The starting design is a 68-residue minibinder that lies along the edge of a β-strand in its target, a VapC family toxin of a type II toxin-antitoxin system from an Acidobacteriaceae bacterium. All structures and binding outcomes here are computed predictions, not measurements.

Target sequence: MRVPVVVPDASVLLEWVLPCHDEPNADNARLLRVAIQDEAVHALVPALWLYEVGKTIARRFPLHASSWLSALMKFGLEEASTTQAWLPKLLELTRRYEVSFYPAAYHALAFIHRDCL

Starting binder: PPVIYVPPGFNIMALFSGEAVVSVPESEKKKLAFYKQFLEDALPDYSVRAVKDGDRWYLYLIPKEDEQ

Folding the sequences together gives this model.
């Protein structure tokens, strides 16, 4: 039996290493992190995730950047391949949902892998 | 199995429970149509139901095979 596959946004991934705070977005991100660690859900990310999250952490939290990025890398997130369909789908999604390139990259990854089986 | 992008604030564990996948305050009611369309596009085997409770709207995932 196959588990659901998720593509978490970079902002969701960032919440996994931020200090604990009492916000609903942090709670939902934490629940997802636990579900991935428990293998109830499988996570895929585009390769650009580390550059996006790393940019944010290095800029906003320079004194913690090494340890927090190391912790994120230890989650062992599967970096999914992009196919020839990825970029066209990404560009379609930027028009359809009026979202910028990076969120659309995660959306497109979900769409192209949905069709793999 | 579904493959779904998870934006900030979404409780994707709603796939396994009767809990809401996302909620918005009444002041942001306009987001309901956008979230509903996004979820229905990503999860073709589900319908999305919006329920108001107090000053918030909650979106629930209803498996289509359970609709009668």
């Amino acid at each position: 039996m196959r588990v659901p596959v998720v593509v978490p946004d970079a902002s969701v991934l960032l919440e996994w290493v931020l200090p604990c705070h009492d916000e609903p977005n942090a709670d939902n991100a934490r629940l997802l992190r636990v579900a991935i660690q428990d293998e109830a859900v499988h996570a895929l990310v585009p390769a650009l995730w580390l550059y996006e999250v790393g940019k944010t952490i290095a800029r906003r939290f320079p004194l913690h950047a090494s340890s927090w990025l190391s912790a994120l890398m230890k989650f062992g997130l599967e970096e999914a391949s992009t196919t020839q369909a990825w970029l066209p789908k990404l560009l379609e999604l930027t028009r359809r949902y009026e979202v910028s390139f990076y969120p659309a990259a995660y959306h497109a990854l979900a769409f192209i892998h949905r069709d793999c089986l | 199995p579904p493959v779904i992008y998870v934006p900030p604030g979404f409780n994707i564990m709603a796939l396994f429970s009767g809990e809401a996948v996302v909620s918005v305050p009444e002041s942001e009611k306009k987001k309901l149509a956008f979230y509903k369309q996004f979820l229905e596009d990503a999860l073709p085997d589900y319908s999305v139901r919006a329920v108001k409770d107090g000053d918030r709207w909650y979106l629930y995932l209803i498996p289509k095979e359970d609709e009668q």

Binder Pro2, Ile4 and Val6 form backbone hydrogen bonds with target Val5, Val7 and Asp9. On one side of this pairing, binder Val3 and Tyr5 rest on the target helix spanning Tyr106 to Arg114. On the other, binder Val6 and Ile12 cover target Val6 and Leu32. The binder's helix adds Phe34, Phe38 and Asp41, which meet the target around Arg96, Tyr97 and His107.

Round 1 tries F10N/N11Y/A42E. Binder loop residues Phe10 and Asn11 graze target Asn28, and helical Ala42 grazes target Arg114. The variant ranks far lower than the start. It cannot be placed reliably on the target, so no contacts explain the drop.

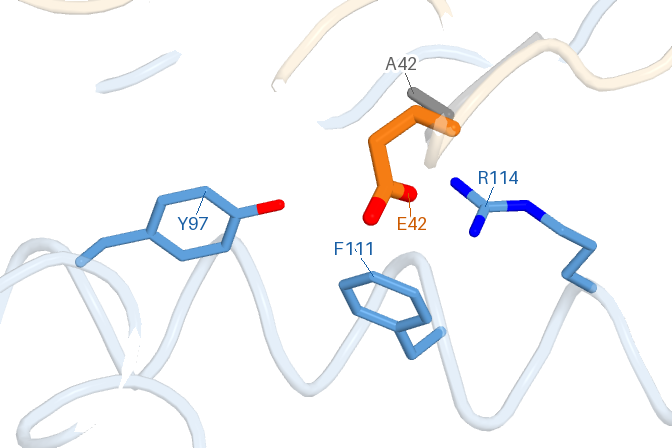
A42E, overlaid on the earlier pose near target Tyr97, Phe111 and Arg114, with the old side chain gray, the new one orange and target residues blue. Throughout, dashed lines are the polar contacts of just the one model drawn; the discussion ignores those that don't recur across predictions.

Round 2 makes Y58D in the binder's fourth strand, where Tyr58 has no lasting contact with the target. Predicted binding is stronger, and this becomes the current lead. Asp58 also stays off the target, while binder Ile12 trades target Val6 for Leu31. Any benefit is presumably indirect.

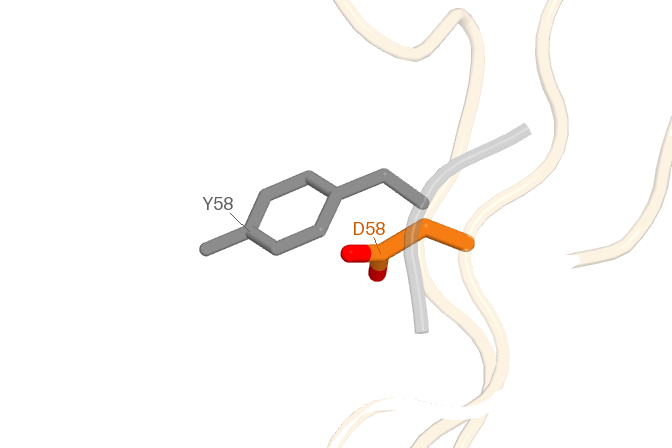
Y58D, with no target residue near enough to draw.

Round 3 combines V3I/P8A/F38Y/A42G. Binder Val3 sits among target Val5, Ala110, His113, Arg114 and Leu117. Binder Pro8 and Phe38 touch target Asp9 and His107 respectively, and binder Ala42 skims target Arg114. The set is predicted to diminish binding. Ile3 reaches target Val7 but leaves Leu117, Ala8 loses target Asp9, and Tyr38 keeps target His107. Removing a loop proline and putting glycine in a helix may loosen the binder, though neither is tested alone.

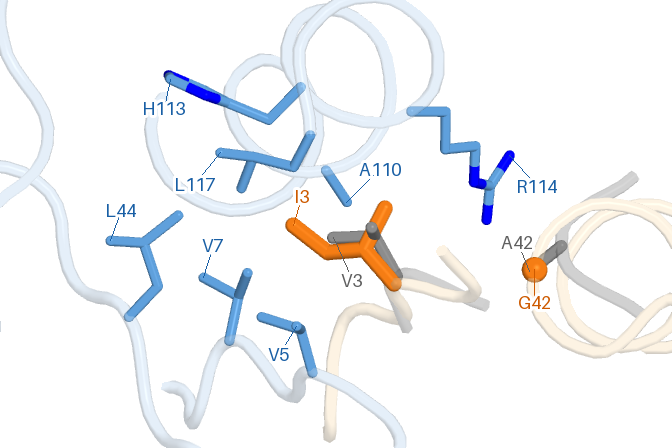
V3I and A42G, with target residues including Val5, Val7, Ala110, His113 and Arg114.

Round 4 introduces P2R/F10A/N11I/M13F. Binder Pro2 rests on target Pro4 and pairs with the target backbone at Val5, while the other three residues brush target Asn28 or Leu31. This is expected to be a much weaker binder. No dependable pose emerges, and the blame cannot be divided among the substitutions.

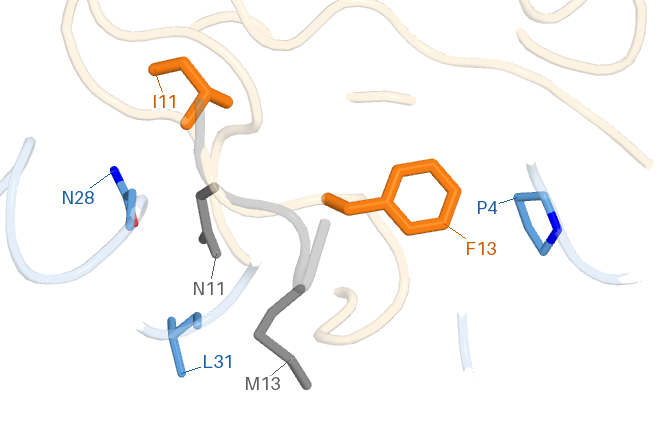
M13F and N11I, overlaid on the earlier pose near target Pro4, Asn28 and Leu31.

Round 5 tests M13N alone, at a loop methionine that lightly touches target Leu31. It ranks lower. Asn13 keeps that faint contact, and binder Asp41 gains a salt bridge to target Lys89. A polar amide may suit the neighboring leucine less well, but the contacts offer little explanation.

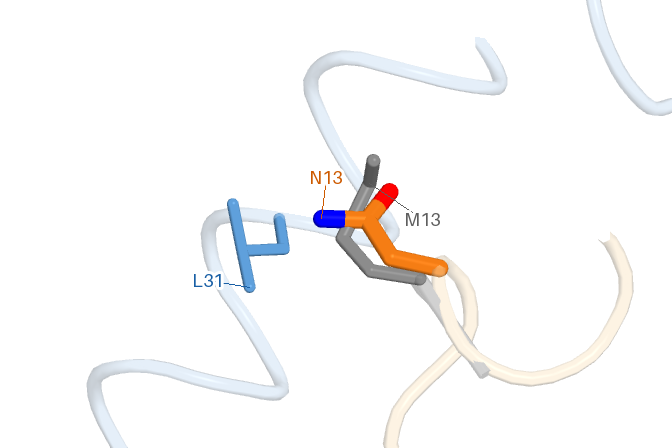
M13N beside target Leu31.

Round 6 makes D41E in the binder's helix. In the current lead, Asp41 only skims target Phe111 and Arg114. The substitution is predicted to boost binding greatly and is carried forward. Glu41 forms a salt bridge with target Arg96, hydrogen-bonds to target Tyr97, and lies against that ring and target Phe111. Since the charge is unchanged, the gain probably comes from reach: the extra methylene brings the carboxylate to its partners and offers the aromatic rings more surface.

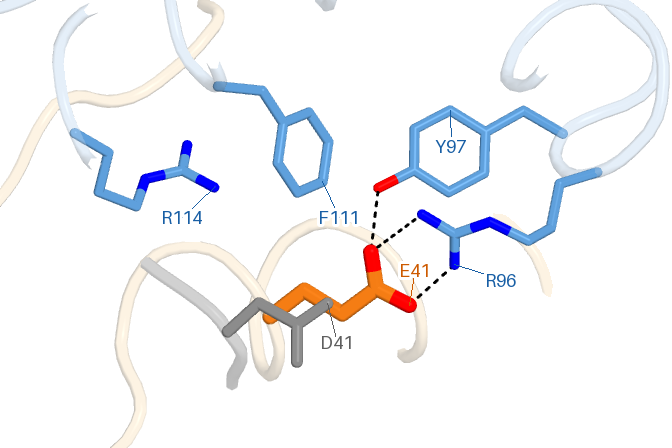
D41E with target Arg96, Tyr97, Phe111 and Arg114.

Round 7 tries P1S/M13N/Q37E/F38S. Binder Pro1 touches target Arg2, and binder Met13 grazes target Leu31. On the binder's helix, Gln37 and Phe38 lean on target Tyr97, the latter also on target His107. The variant ranks higher, and all four substitutions enter the current lead. Ser1 hydrogen-bonds to the target backbone at Arg2 and Val3. Glu37 forms salt bridges with target Lys89 and Arg96 and a hydrogen bond with target Tyr97, while Ser38 keeps target His107. Binder Lys30 also pairs with target Glu98. The added polar contacts plausibly help, and M13N, unfavorable alone, may simply be a passenger.

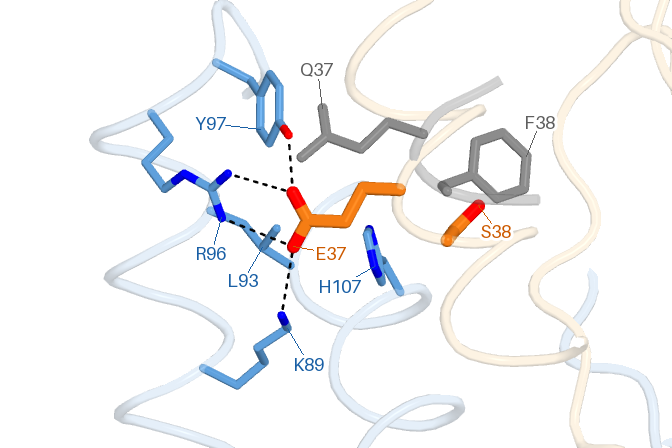
Q37E and F38S with target Lys89, Leu93, Arg96, Tyr97 and His107.

Round 8 makes F10H, at the loop phenylalanine that just reaches target Asn28. Predicted binding is far weaker. His10 gains a backbone hydrogen bond to that asparagine, but binder Ile12 leaves target Leu31, and binder Pro2 loses target Pro4 and Val5. These distant losses suggest that Phe10 supports the binder's own shape in a way the more polar ring cannot.

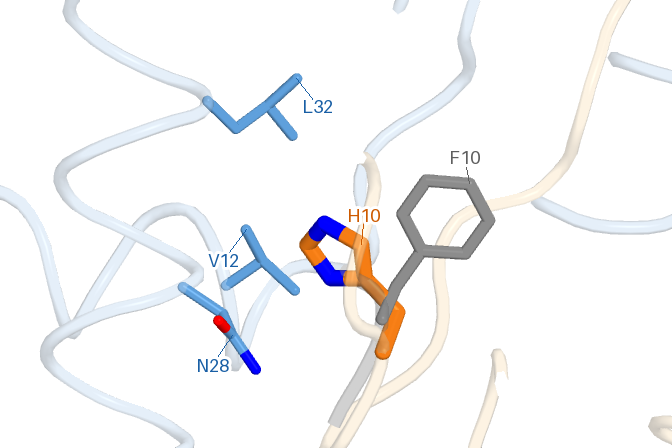
F10H near target Val12, Asn28 and Leu32.

Round 9 combines S1A/F34M/E37D/S38R. Binder Phe34 fills a pocket of target Leu93, Tyr97, Val99, Pro103, Ala104 and His107. Binder Ser1 holds the target's N-terminal backbone, Glu37 bridges target Lys89 and Arg96, and Ser38 touches target His107. Together the substitutions are predicted to be very harmful. Met34 retains only target Tyr97, Asp37 loses the salt bridges, Ala1 loses the hydrogen bonds, and Arg38 makes only glancing contact. Taking the ring out of the pocket is a likely cause, though it is not isolated.

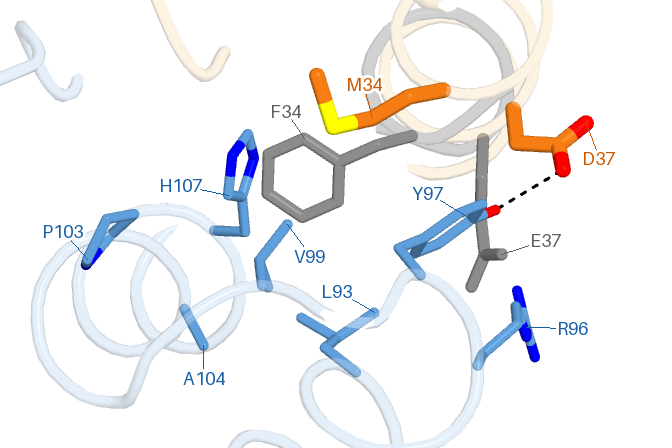
F34M and E37D with target Leu93, Arg96, Tyr97, Val99, Pro103, Ala104 and His107.

Round 10 introduces V22L/S23L/K36M, in the binder's second strand and helix. None of the old residues contacts the target consistently. The result is expected to be a stronger binder and becomes the current lead. The new side chains also stay off the interface, while binder Ile12 gains target Val41 and binder Pro8 loses target Asp9. Better packing within the binder is possible, but the contacts do not settle it.

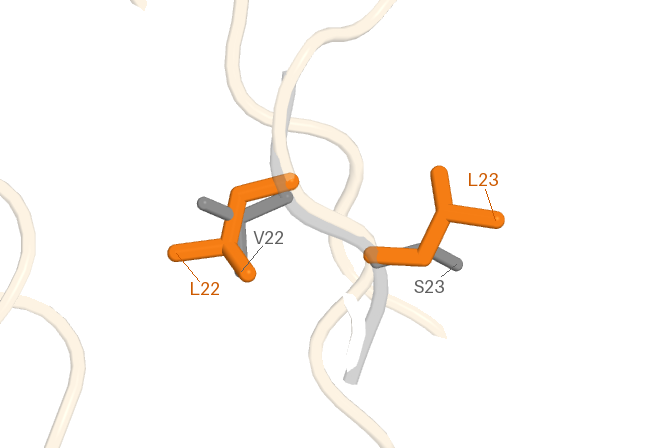
S23L and V22L, with no target residue within drawing range.

Round 11 tries V6I/G9P/S47T. Binder Val6 pairs with the target strand and touches target Val6 and Leu32. Binder Gly9 brushes target Asn25 and Asn28, while Ser47, in the binder's third strand, has no steady target partner. The variant ranks far lower. Ile6 preserves the pairing and Pro9 adds a backbone hydrogen bond to target Asn28, although binder Glu37 slips off target His107. This hardly explains so large a drop; proline may strain a turn that glycine accommodates.

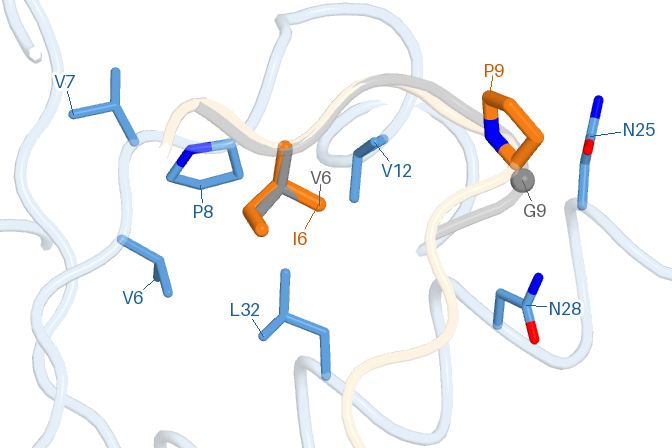
V6I and G9P, with target residues including Val6, Val7, Asn25, Asn28 and Leu32.

Round 12 makes P8L/F10L/E41F. Binder Pro8 grazes target Ser11, Val12 and Asn25, and binder Phe10 grazes target Asn28. Binder Glu41 by now pairs with target Lys89, hydrogen-bonds to target His107 and rests on target Phe111. Predicted binding is weaker. Leu8 settles more closely against the same neighbors, and Phe41 lies on target Phe111 and Arg114 without the polar bonds. The added nonpolar contact apparently fails to repay the loss of the carboxylate, the Phe10 ring or the proline.

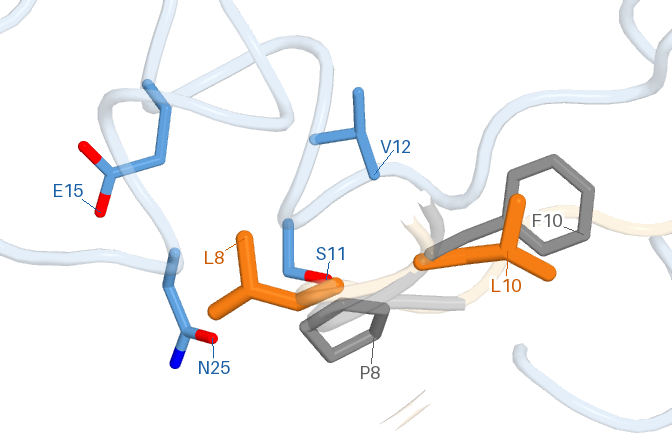
P8L and F10L near target Ser11, Val12, Glu15 and Asn25.

Round 13 combines F10M/K30M/E41M, replacing the ring near target Asn28 and the binder's salt-bridge partners for target Glu98 and Lys89. The set is predicted to be harmful. Met10 and Met30 scarcely reach the target, while Met41 lies against target Ala110, Phe111 and Arg114. Binder Glu37 also loses target Lys89. Methionine offers length without charge, so the lost ion pairs probably contribute, as may the change at position 10.

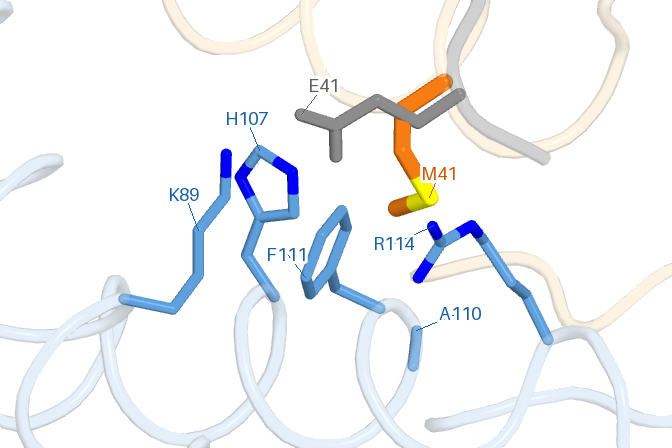
E41M with target Lys89, His107, Ala110, Phe111 and Arg114.

Round 14 isolates E37S. Binder Glu37 bridges target Lys89 and Arg96 and contacts target Tyr97 and His107. The substitution is predicted to be harmless, ranking about level, and the current lead stays. Ser37 gives up the salt bridges but still touches and hydrogen-bonds to target Tyr97. Those bridges therefore seem dispensable, perhaps because water competes for them.

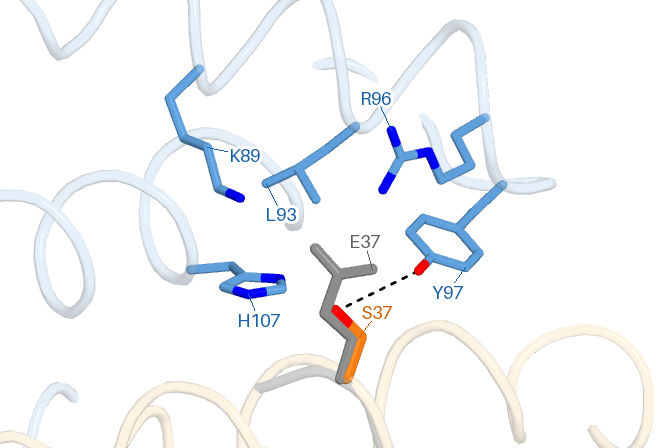
E37S with target Lys89, Leu93, Arg96, Tyr97 and His107.

Round 15 tries N11H/E37R/E41R. Binder Asn11 skims target Asn28 and Leu31, and both glutamates pair with target Lys89. Predicted binding is much weaker. His11 rests on target Asn28 and Arg37 on target Tyr97. Arg41 hydrogen-bonds to the backbone of target Phe111 but sits close to target Arg114, and binder Phe34 loses target Pro103 and Ala104. Repulsion from this basic surface may be displacing the helix.

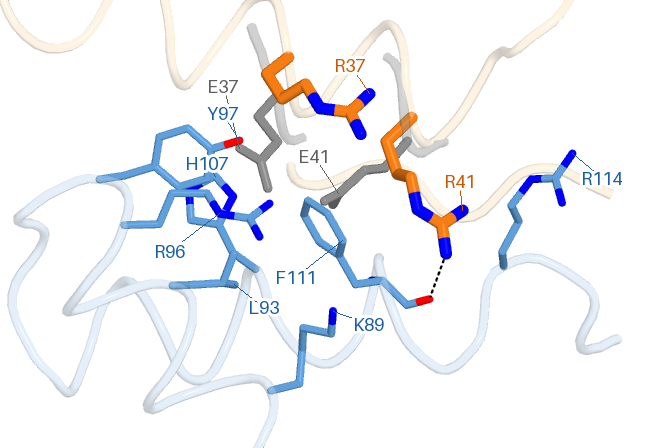
E41R and E37R, with target residues including Lys89, Arg96, Tyr97, Phe111 and Arg114.

Round 16 introduces Y5N/K31W/E37S. Binder Tyr5 hydrogen-bonds to target Asp9 and lies against target Tyr106 and His107. Binder Lys31 brushes target Glu98 and Val99, and binder Glu37 bridges target Lys89 and Arg96. The variant ranks far lower. Asn5 bonds to the backbone of target Tyr106 but loses target Asp9, Trp31 touches target Val99, and Ser37 merely rests on target Tyr97. Because E37S alone is neutral, suspicion falls on the missing tyrosine ring or the bulky tryptophan.

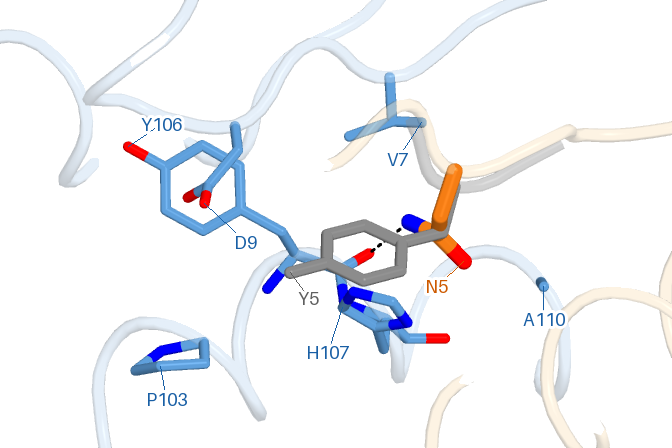
Y5N with target Val7, Asp9, Pro103, Tyr106, His107 and Ala110.

Round 17 makes N13S/E37K/S38Q. Binder Asn13 grazes target Leu31, Glu37 pairs with target Lys89 and Arg96, and Ser38 touches target His107. The combination is predicted to diminish binding. Ser13 and Gln38 keep their neighbors, but Lys37 retains only target Tyr97, and binder Phe34 loses target Ala104. Since serine is tolerated at position 37, the added positive charge seems a likelier problem than the missing salt bridges.

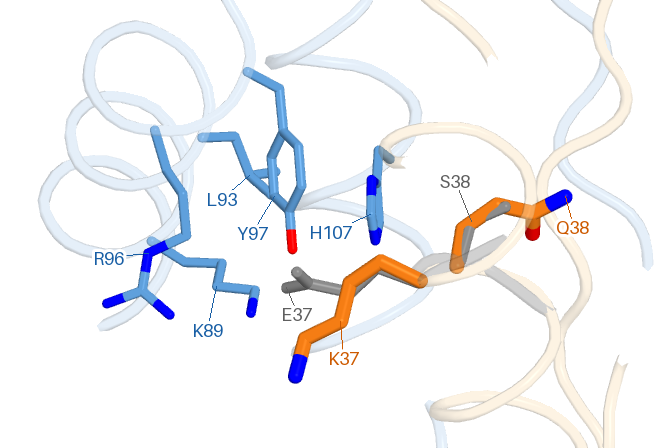
E37K and S38Q with target Lys89, Leu93, Arg96, Tyr97 and His107.

The best design is the lead from round 10, carrying P1S/M13N/V22L/S23L/K36M/Q37E/F38S/D41E/Y58D. It ranks far higher than the start, and its interface is predicted with confidence.

Final binder: SPVIYVPPGFNINALFSGEAVLLVPESEKKKLAFYMESLEEALPDYSVRAVKDGDRWDLYLIPKEDEQ

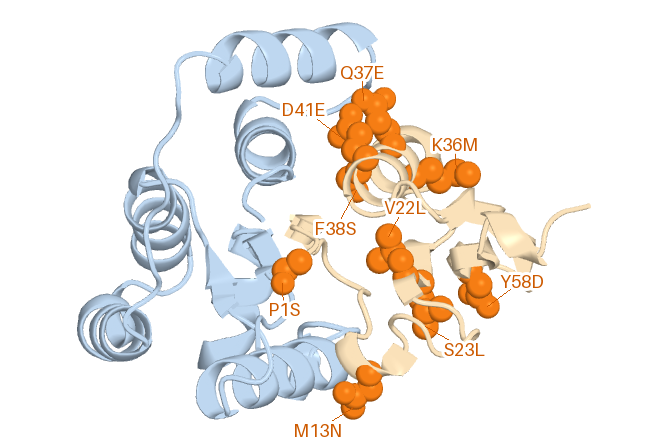
The final complex, with the target pale blue, the binder pale orange and side chains that differ from the start as orange spheres.

The predictions favor a binder that pairs its backbone with the target strand through positions 2, 4 and 6. Around that pairing they favor compact valines at 3 and 6, a tyrosine at 5 reaching target Asp9, and a nonpolar Ile12 over target Leu31, Leu32 and Val41. On the binder's helix, the clearest preference is for glutamate at 41, long enough to reach the target's basic patch. An aromatic Phe34 appears to suit the pocket beside target Tyr97, and binder Lys30 complements target Glu98, though these, like the strand residues, are changed only in combination. Position 37 accepts glutamate or serine, either of which can hydrogen-bond to target Tyr97.

The predictions disfavor variants with positive charge at binder positions 37 or 41, nonpolar replacements for Glu41, or proline in place of Gly9. They also favor keeping binder Phe10: it hardly meets the target, yet every variant that replaces it ranks lower.